# Substitutions in a minibinder designed against Immunity protein 8

The target was Immunity protein 8 from Rhizobiaceae.

Target sequence: MSSVTVRVYIVQPDSELQLLLEADTDYFGGSIPSEGDVFSFFRDARHFRVERRQFLPSKERDRGWALMCSEVTEAIYTNVAVTWALDSDWATEIELKLIEEHAREARRQLKLTTKKASKID

Starting binder sequence: SYADFMQGRFDSMGIDINDPSDEILMSLYIMLVMQLIYESEEMGNEPAMQVKAELEVLLEKLREMFEKMQQ

In silico complex, binder last:
Amino acid sequence: MSSVTVRVYIVQPDSELQLLLEADTDYFGGSIPSEGDVFSFFRDARHFRVERRQFLPSKERDRGWALMCSEVTEAIYTNVAVTWALDSDWATEIELKLIEEHAREARRQLKLTTKKASKID
Amino acid sequence: SYADFMQGRFDSMGIDINDPSDEILMSLYIMLVMQLIYESEEMGNEPAMQVKAELEVLLEKLREMFEKMQQ
Repeated sequence: MSSVTVRVYIVQPDSELQLLLEADTDYFGGSIPSEGDVFSFFRDARHFRVERRQFLPSKERDRGWALMCSEVTEAIYTNVAVTWALDSDWATEIELKLIEEHAREARRQLKLTTKKASKID
Repeated sequence: SYADFMQGRFDSMGIDINDPSDEILMSLYIMLVMQLIYESEEMGNEPAMQVKAELEVLLEKLREMFEKMQQ
């Protein structure tokens, strides 16, 4: 029942911290992400790795954990997020068919657009 | 350009930035663009790297548009 504050920060290039999400342990399923864990935001398809975490005491209920994260762009994270979304029935059948049609067309066109480069004289 | 093709496909979906029910479709399209970026990088030839660069510009545009849907 009691939750612990978890604030997710993105570490900027100048070492400045930017708050990405203020949440609690309930948001993370009753635990706190560990160093090396990756979490994803489906809405904008961004993925973040926990680089460090730090407990910050306070005199009231705002004590908790800071997660210092960096963005990761490896393909596996996007592929897993897409698979998860498809398995979770978030999209309607109409939306899924529409995306599948666009994906097929996009990949067909990609092959056509990149085909001429393999014929370099 | 390939980005112009993808922009045209995006426009044909008729996403309404004022309709929250379109957020899932928007997110799926952004993920498709990201997948195409990775596929282009794996191909690695010069036209594919040009496509990747064009898609990275499109990706930022779509993310900015999505942020506006949040407000």

All structures and binding outcomes below are computational predictions, and none was measured experimentally.

## 1. Ser12Ala, Ile24Gly, Glu39Leu

In the starting binder, which was the initial parent sequence, Ser12 in helix 1 grazed target His102. In helix 2, Ile24 lay against target Trp90 and Ala91, and Glu39 formed a salt bridge with target Arg107. Predicted binding was greatly reduced, and the mutant could not be placed reliably on the target. Losing both a hydrophobic contact and a charge pair may explain this, and glycine also tends to destabilize helices.

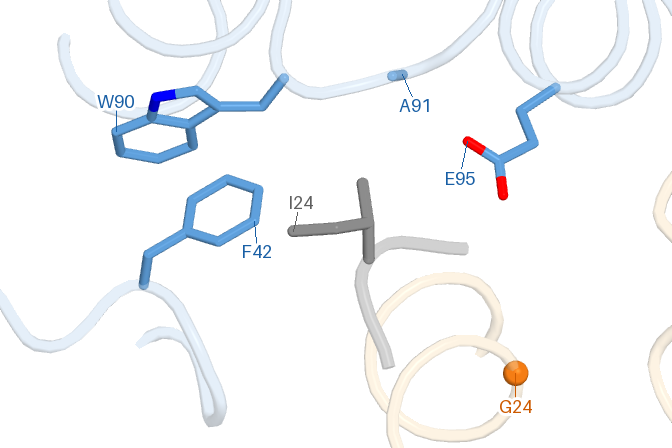
Ile24Gly overlaid on the parent pose near target Phe42, Trp90 and Ala91, with the old side chain in gray, the new in orange and target residues in blue. These views use one predicted model apiece and draw its polar contacts as dashes; the discussion ignores those that don't recur across predictions.

## 2. Met6Leu, Met13Asn, Gln35Lys

In binder helix 1, Met6 touched target Ala106, and Met13 touched target Leu98 and His102. Gln35, in helix 2, hydrogen-bonded to target Asn79 and Arg107. Predicted affinity decreased sharply, and no credible complex emerged. Lysine cannot accept a hydrogen bond from arginine and would probably repel it, while asparagine would cover the target leucine poorly.

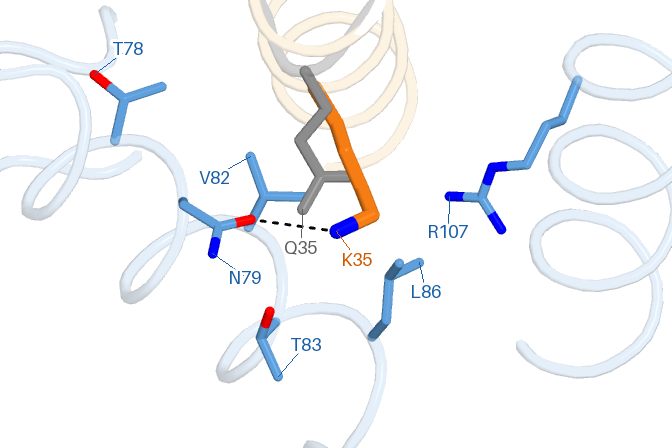
Gln35Lys with target Asn79, Val82 and Arg107.

## 3. Tyr2Gly, Glu39Asp, Phe66Tyr

Binder Tyr2 hydrogen-bonded to the backbone of target Ala106 and rested on target Gln109 and Leu110. Binder Glu39 paired with target Arg107, and Phe66, in helix 3, leaned on target Arg43. This mutant was far inferior by the score, and its position was uncertain. Glycine removed the tyrosine side chain altogether, and aspartate may have been too short to maintain the salt bridge.

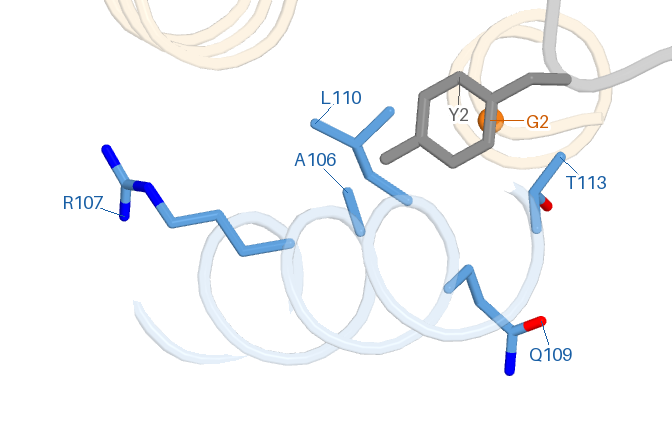
Tyr2Gly with target Ala106, Gln109 and Leu110.

## 4. Tyr2Pro, Tyr29Glu, Met43Ile

Binder Tyr2 contacted target Ala106, Gln109 and Leu110. In helix 2, Tyr29 brushed target Ile99, and Met43 met target Leu110 and Thr114. Predicted binding was reduced. Pro2 touched target Gln109, Leu110 and Thr113, Glu29 hydrogen-bonded to target His102, and Ile43 kept the methionine's partners. These contacts perhaps failed to offset the loss of hydrogen bonds from binder Tyr2 and Ser27 to the target backbone.

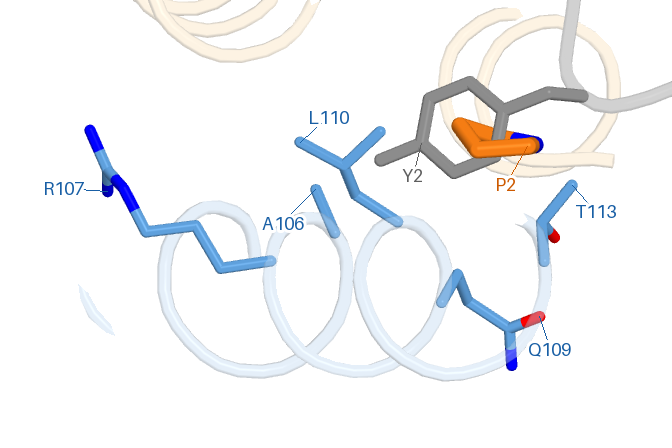
Tyr2Pro with target Ala106, Gln109, Leu110 and Thr113.

## 5. Phe5Tyr, Arg9Tyr, Leu28Arg

In binder helix 1, Phe5 covered target Glu105, Ala106 and Gln109, while Arg9 hydrogen-bonded to target His102 and touched Glu105. Leu28, in helix 2, sat against target Phe42 and Ile99. A large decrease in predicted affinity followed. Both new tyrosines touched target His102 without hydrogen-bonding to it, and binder Met6 and Met13 lost their contacts. Arg28 formed a salt bridge with target Glu100 but left Phe42, suggesting that a charge pair was a poor exchange for hydrophobic packing.

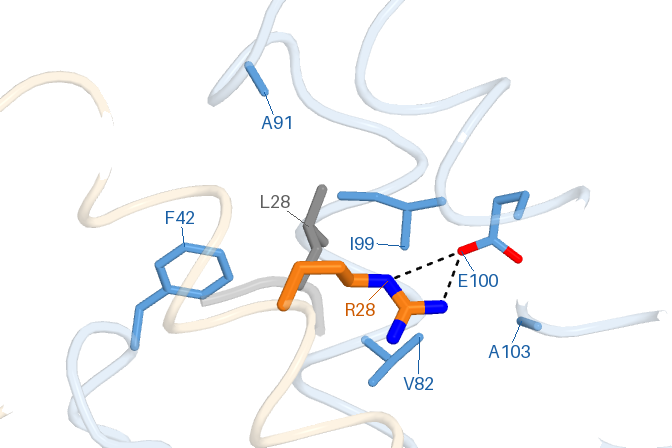
Leu28Arg with target Phe42, Ile99 and Glu100.

## 6. Met31Leu, Met43Ile, Phe66Leu

Binder Met31, midway along helix 2, nestled among target Phe42, Ala45, Thr78, Ala81 and Val82. Binder Met43 touched target Leu110 and Thr114, and Phe66 touched target Arg43. By the score, the mutant was markedly inferior. Leu31 no longer reached target Thr78, Ile43 lost target Thr114, and Leu66 had no stable partner. The shorter, branched side chains probably fitted these surfaces less well.

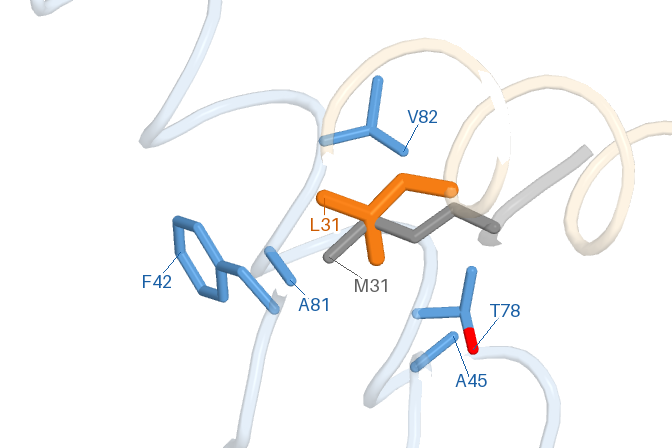
Met31Leu with target Phe42, Ala45, Thr78, Ala81 and Val82.

## 7. Ile30Leu, Leu36Phe, Glu39Asp

Along binder helix 2, Ile30 contacted target Asp44, Leu36 contacted target Ala106, and Glu39 paired with target Arg107. Predicted affinity decreased steeply, with no dependable binding mode. Although each substitution preserved chemical character, the shortened acid may again have fallen short of the arginine, and phenylalanine may have crowded the target helix.

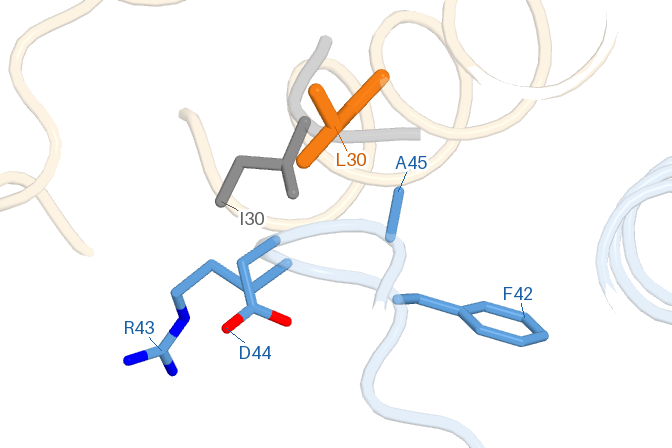
Ile30Leu with target Phe42, Arg43, Asp44 and Ala45.

## 8. Met31Gln, Tyr38Asn, Gln70Ala

Binder Met31 occupied the site around target Phe42 and Val82. Tyr38, further along helix 2, hydrogen-bonded to the backbone of target Thr73 and touched Glu74 and Ala75. Gln70, in the binder's tail, touched target Arg43. Predicted binding was improved, and this mutant became the parent sequence.

Gln31 stayed against target Phe42, Ala45 and Val82 and added a hydrogen bond to the Phe42 backbone. Asn38 retained only target Ala75, Ala70 made no lasting contact, and binder Met34 gained target Thr78. Glutamine plausibly helped by combining a methionine-like shape with a polar tip, although its effect was not isolated.

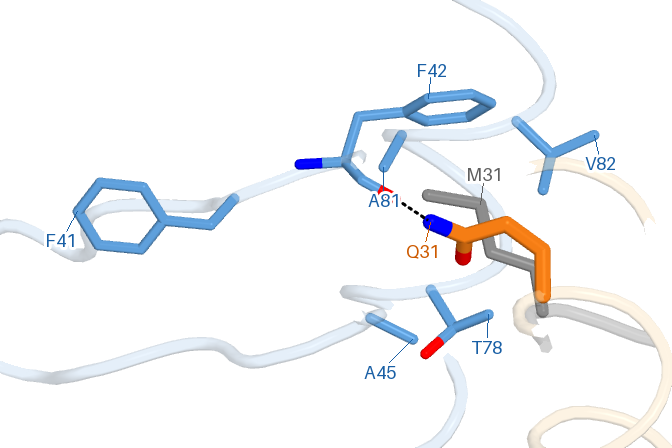
Met31Gln with target Phe42, Ala45, Thr78 and Val82.

## 9. Leu28Glu, Met34Phe, Glu39Ala

In binder helix 2, Leu28 lay on target Phe42 and Ile99, Met34 lay on target Ala45 and Thr78, and Glu39 bridged to target Arg107. Against the new parent sequence, predicted binding was much reduced, and no convincing arrangement was found. Placing a charge on a hydrophobic patch while deleting the salt bridge was probably costly.

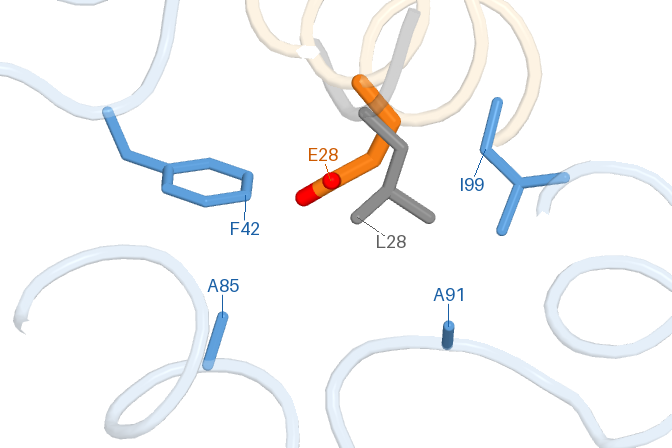
Leu28Glu overlaid on the parent pose near target Phe42, Ala85, Ala91 and Ile99.

## 10. Gln31Tyr, Leu32His, Ala48Thr

Binder Gln31 hydrogen-bonded to the target Phe42 backbone, and its neighbor Leu32 pressed against target His102 and Ala103. Ala48, in helix 3, touched target Thr114. The mutant proved far inferior by the score and lacked a well-defined pose. Tyrosine may have been too bulky for the glutamine's site, and histidine too polar for the leucine's.

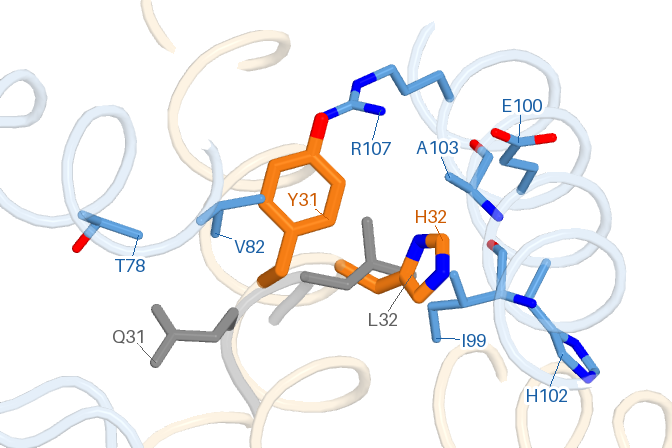
Gln31Tyr and Leu32His overlaid on the parent pose near target Thr78, Val82, His102 and Ala103.

## 11. Tyr2Arg, Leu25Lys, Gln31Glu

Binder Tyr2 and Gln31 hydrogen-bonded to the target backbone at Ala106 and Phe42, respectively, and Leu25, in helix 2, touched target Leu98. Predicted affinity decreased greatly, leaving the binder's placement unresolved. Each substitution put a charge against a partly nonpolar surface, a likely penalty. Glutamate also lacks the amide with which glutamine can donate a hydrogen bond.

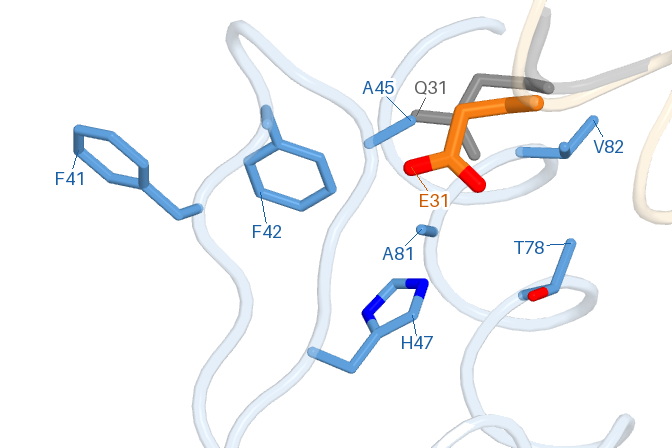
Gln31Glu with target Phe42, Ala45 and Val82.

## 12. Phe5Met, Leu28Phe, Phe66Met

Binder Phe5 contacted target Glu105, Ala106 and Gln109, Leu28 contacted target Phe42 and Ile99, and Phe66 contacted target Arg43. Predicted affinity increased, and these substitutions were carried forward into the parent sequence.

Phe28 kept the leucine's partners and extended to target Ala85, Leu86 and Ala91. Met5 retained only target Gln109. Met66 stayed against target Arg43 and hydrogen-bonded to it through its own backbone, while binder Glu23 gained a salt bridge to the same arginine. Fuller occupation of the hydrophobic pocket by Phe28 was a likely contributor, but the gains around target Arg43 could also have mattered.

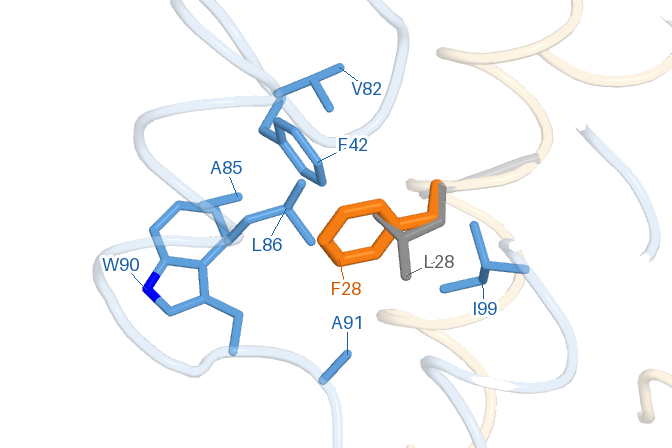
Leu28Phe with target Phe42, Ala85, Leu86, Ala91 and Ile99.

## 13. Met34Leu, Glu39Ile, Asn45Ile

Binder Met34 touched target Ala45 and Thr78, and Glu39 paired with target Arg107. Asn45, in the loop after binder helix 2, hydrogen-bonded to the target Thr114 backbone. Relative to the updated parent sequence, predicted binding was strongly reduced, with no trustworthy complex. Isoleucine side chains could supply neither polar interaction, which probably contributed.

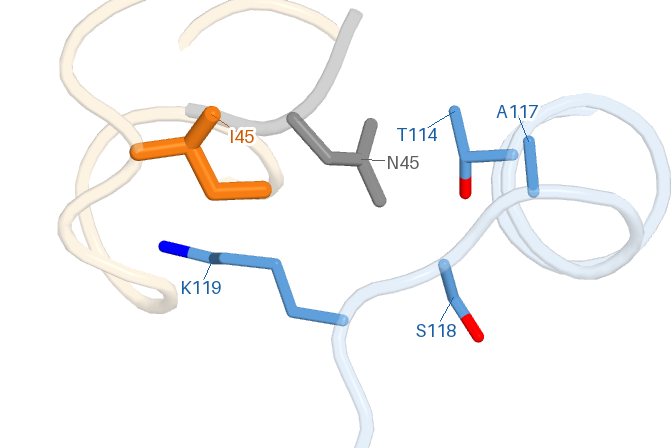
Asn45Ile overlaid on the parent pose near target Thr114, Ala117 and Ser118.

## 14. Met6Ile, Glu23Arg, Glu39Leu

Binder Met6 rested on target Ala106, while Glu23 and Glu39, near opposite ends of helix 2, formed salt bridges with target Arg43 and Arg107, respectively. The score placed this mutant far below the parent sequence, and its orientation was uncertain. Both acids were gone, and the new Arg23 would be expected to repel target Arg43.

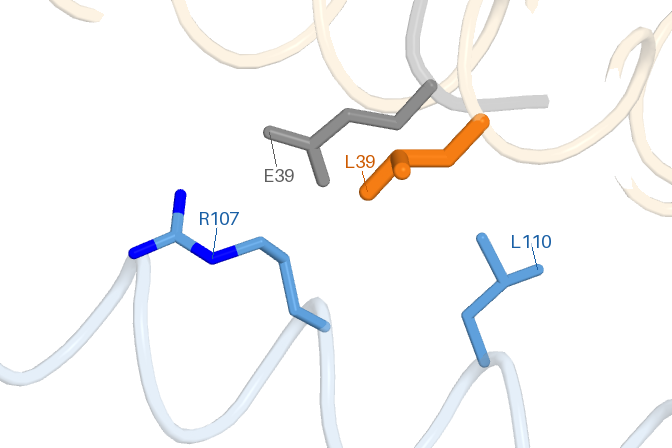
Glu39Leu with target Arg107 and Leu110.

## 15. Tyr2Asp, Arg9His, Gln31Arg

Binder Tyr2, Arg9 and Gln31 hydrogen-bonded to target Ala106, His102 and Phe42, respectively. There was a severe decrease in predicted affinity, and no reliable pose was obtained. Aspartate and histidine may have lacked the reach of the residues they replaced, while arginine was probably too long and too highly charged for the glutamine's site.

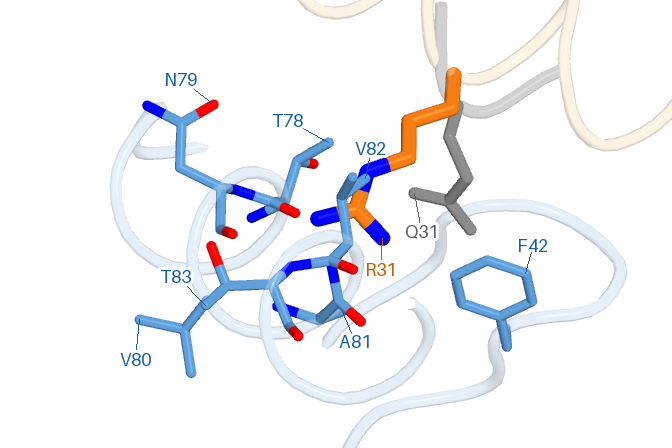
Gln31Arg overlaid on the parent pose near target Phe42, Thr78, Asn79 and Val82.

## 16. Arg9Ile, Glu23Ile, Ile24Val

Binder Arg9 engaged target His102 and Glu105, Glu23 paired with target Arg43, and Ile24 touched target Trp90. Predicted binding was substantially reduced, and the complex was poorly defined. The isoleucines removed the capacity for a hydrogen bond and a salt bridge, and these branched residues may also have weakened the binder's helices.

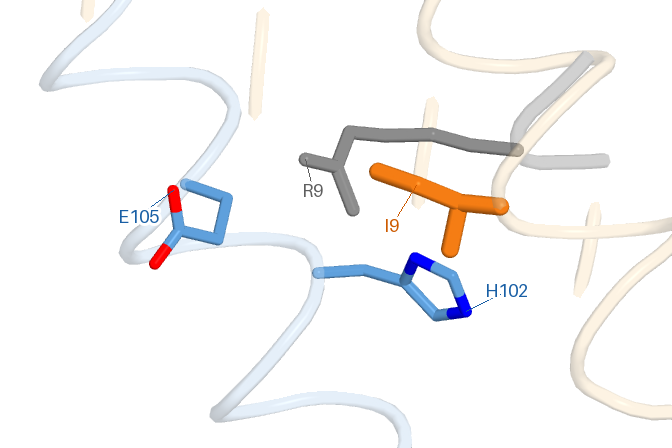
Arg9Ile with target His102 and Glu105.

## 17. Met5Thr, Ile30Tyr, Met34Gln

Binder Met5 touched target Gln109, Ile30 touched target Asp44, and Met34 touched target Ala45 and Thr78. The mutant was greatly inferior by the score and could not be positioned with confidence. No hydrogen bond or salt bridge was directly removed, and the contacts offered no clear explanation.

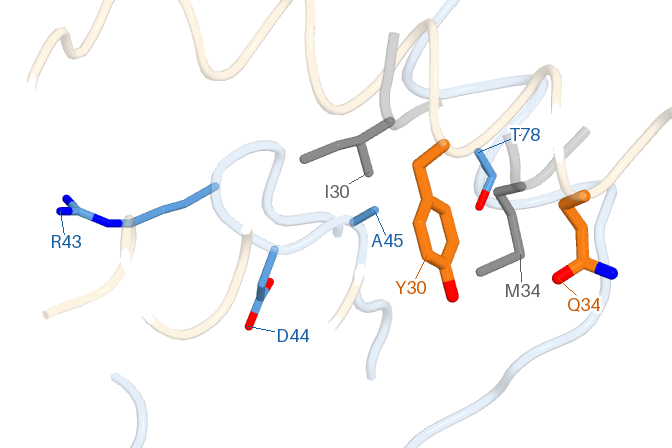
Ile30Tyr and Met34Gln with target Arg43, Asp44, Ala45 and Thr78.

## 18. Met6Ala, Met13Ala, Leu32Ser

Binder Met6, Met13 and Leu32 together covered a target helix at Leu98, His102, Ala103 and Ala106. Predicted affinity decreased markedly. Ala6 had no persistent contact, Ala13 only skimmed target Leu98, and Ser32 only skimmed target Ile99 and Ala103. Binder Tyr2, Arg9 and Gln35 also lost hydrogen bonds, suggesting that hydrophobic packing had held these polar groups in place.

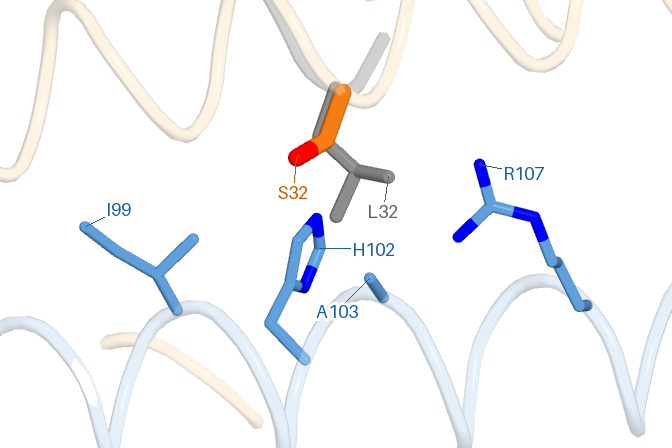
Leu32Ser with target Ile99, His102 and Ala103.

## Final design and preferences of the target

The best design was mutant 12, which carried Phe5Met, Leu28Phe, Met31Gln, Tyr38Asn, Phe66Met and Gln70Ala. Its interface was modelled with confidence, and its predicted binding was greatly improved over the starting binder.

Final binder sequence: SYADMMQGRFDSMGIDINDPSDEILMSFYIQLVMQLINESEEMGNEPAMQVKAELEVLLEKLREMMEKMAQ

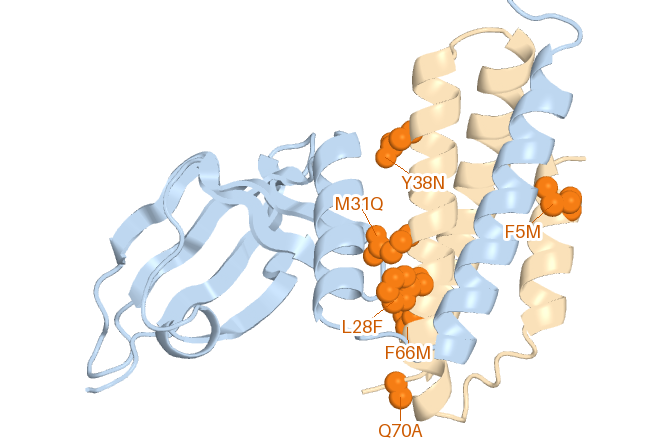
The final complex, with the target in pale blue, the binder in pale orange and side chains that differ from the start as orange spheres.

Because substitutions were always made together, preferences at individual positions were inferred. The predictions favored an interface centered on binder helix 2, with a large hydrophobic residue, Phe28, in the pocket around target Phe42, Leu86 and Ile99. Beside it they favored a slender, neutral Gln31 able to hydrogen-bond to the target backbone. Binder Met6, Met13 and Leu32 supplied nonpolar cover for the target helix bearing His102.

Around this core, the predictions favored long polar side chains on the binder: Glu39 and Gln35 for target Arg107, Glu23 for target Arg43, Arg9 for target His102, and Tyr2 for the target Ala106 backbone. Every mutant that replaced Glu39, even with aspartate, lost a reliable pose. The predictions disfavored charges at binder positions 28 and 31, positive residues facing the target's arginines, and small side chains in place of the hydrophobic contacts at binder positions 6, 13, 24 and 32.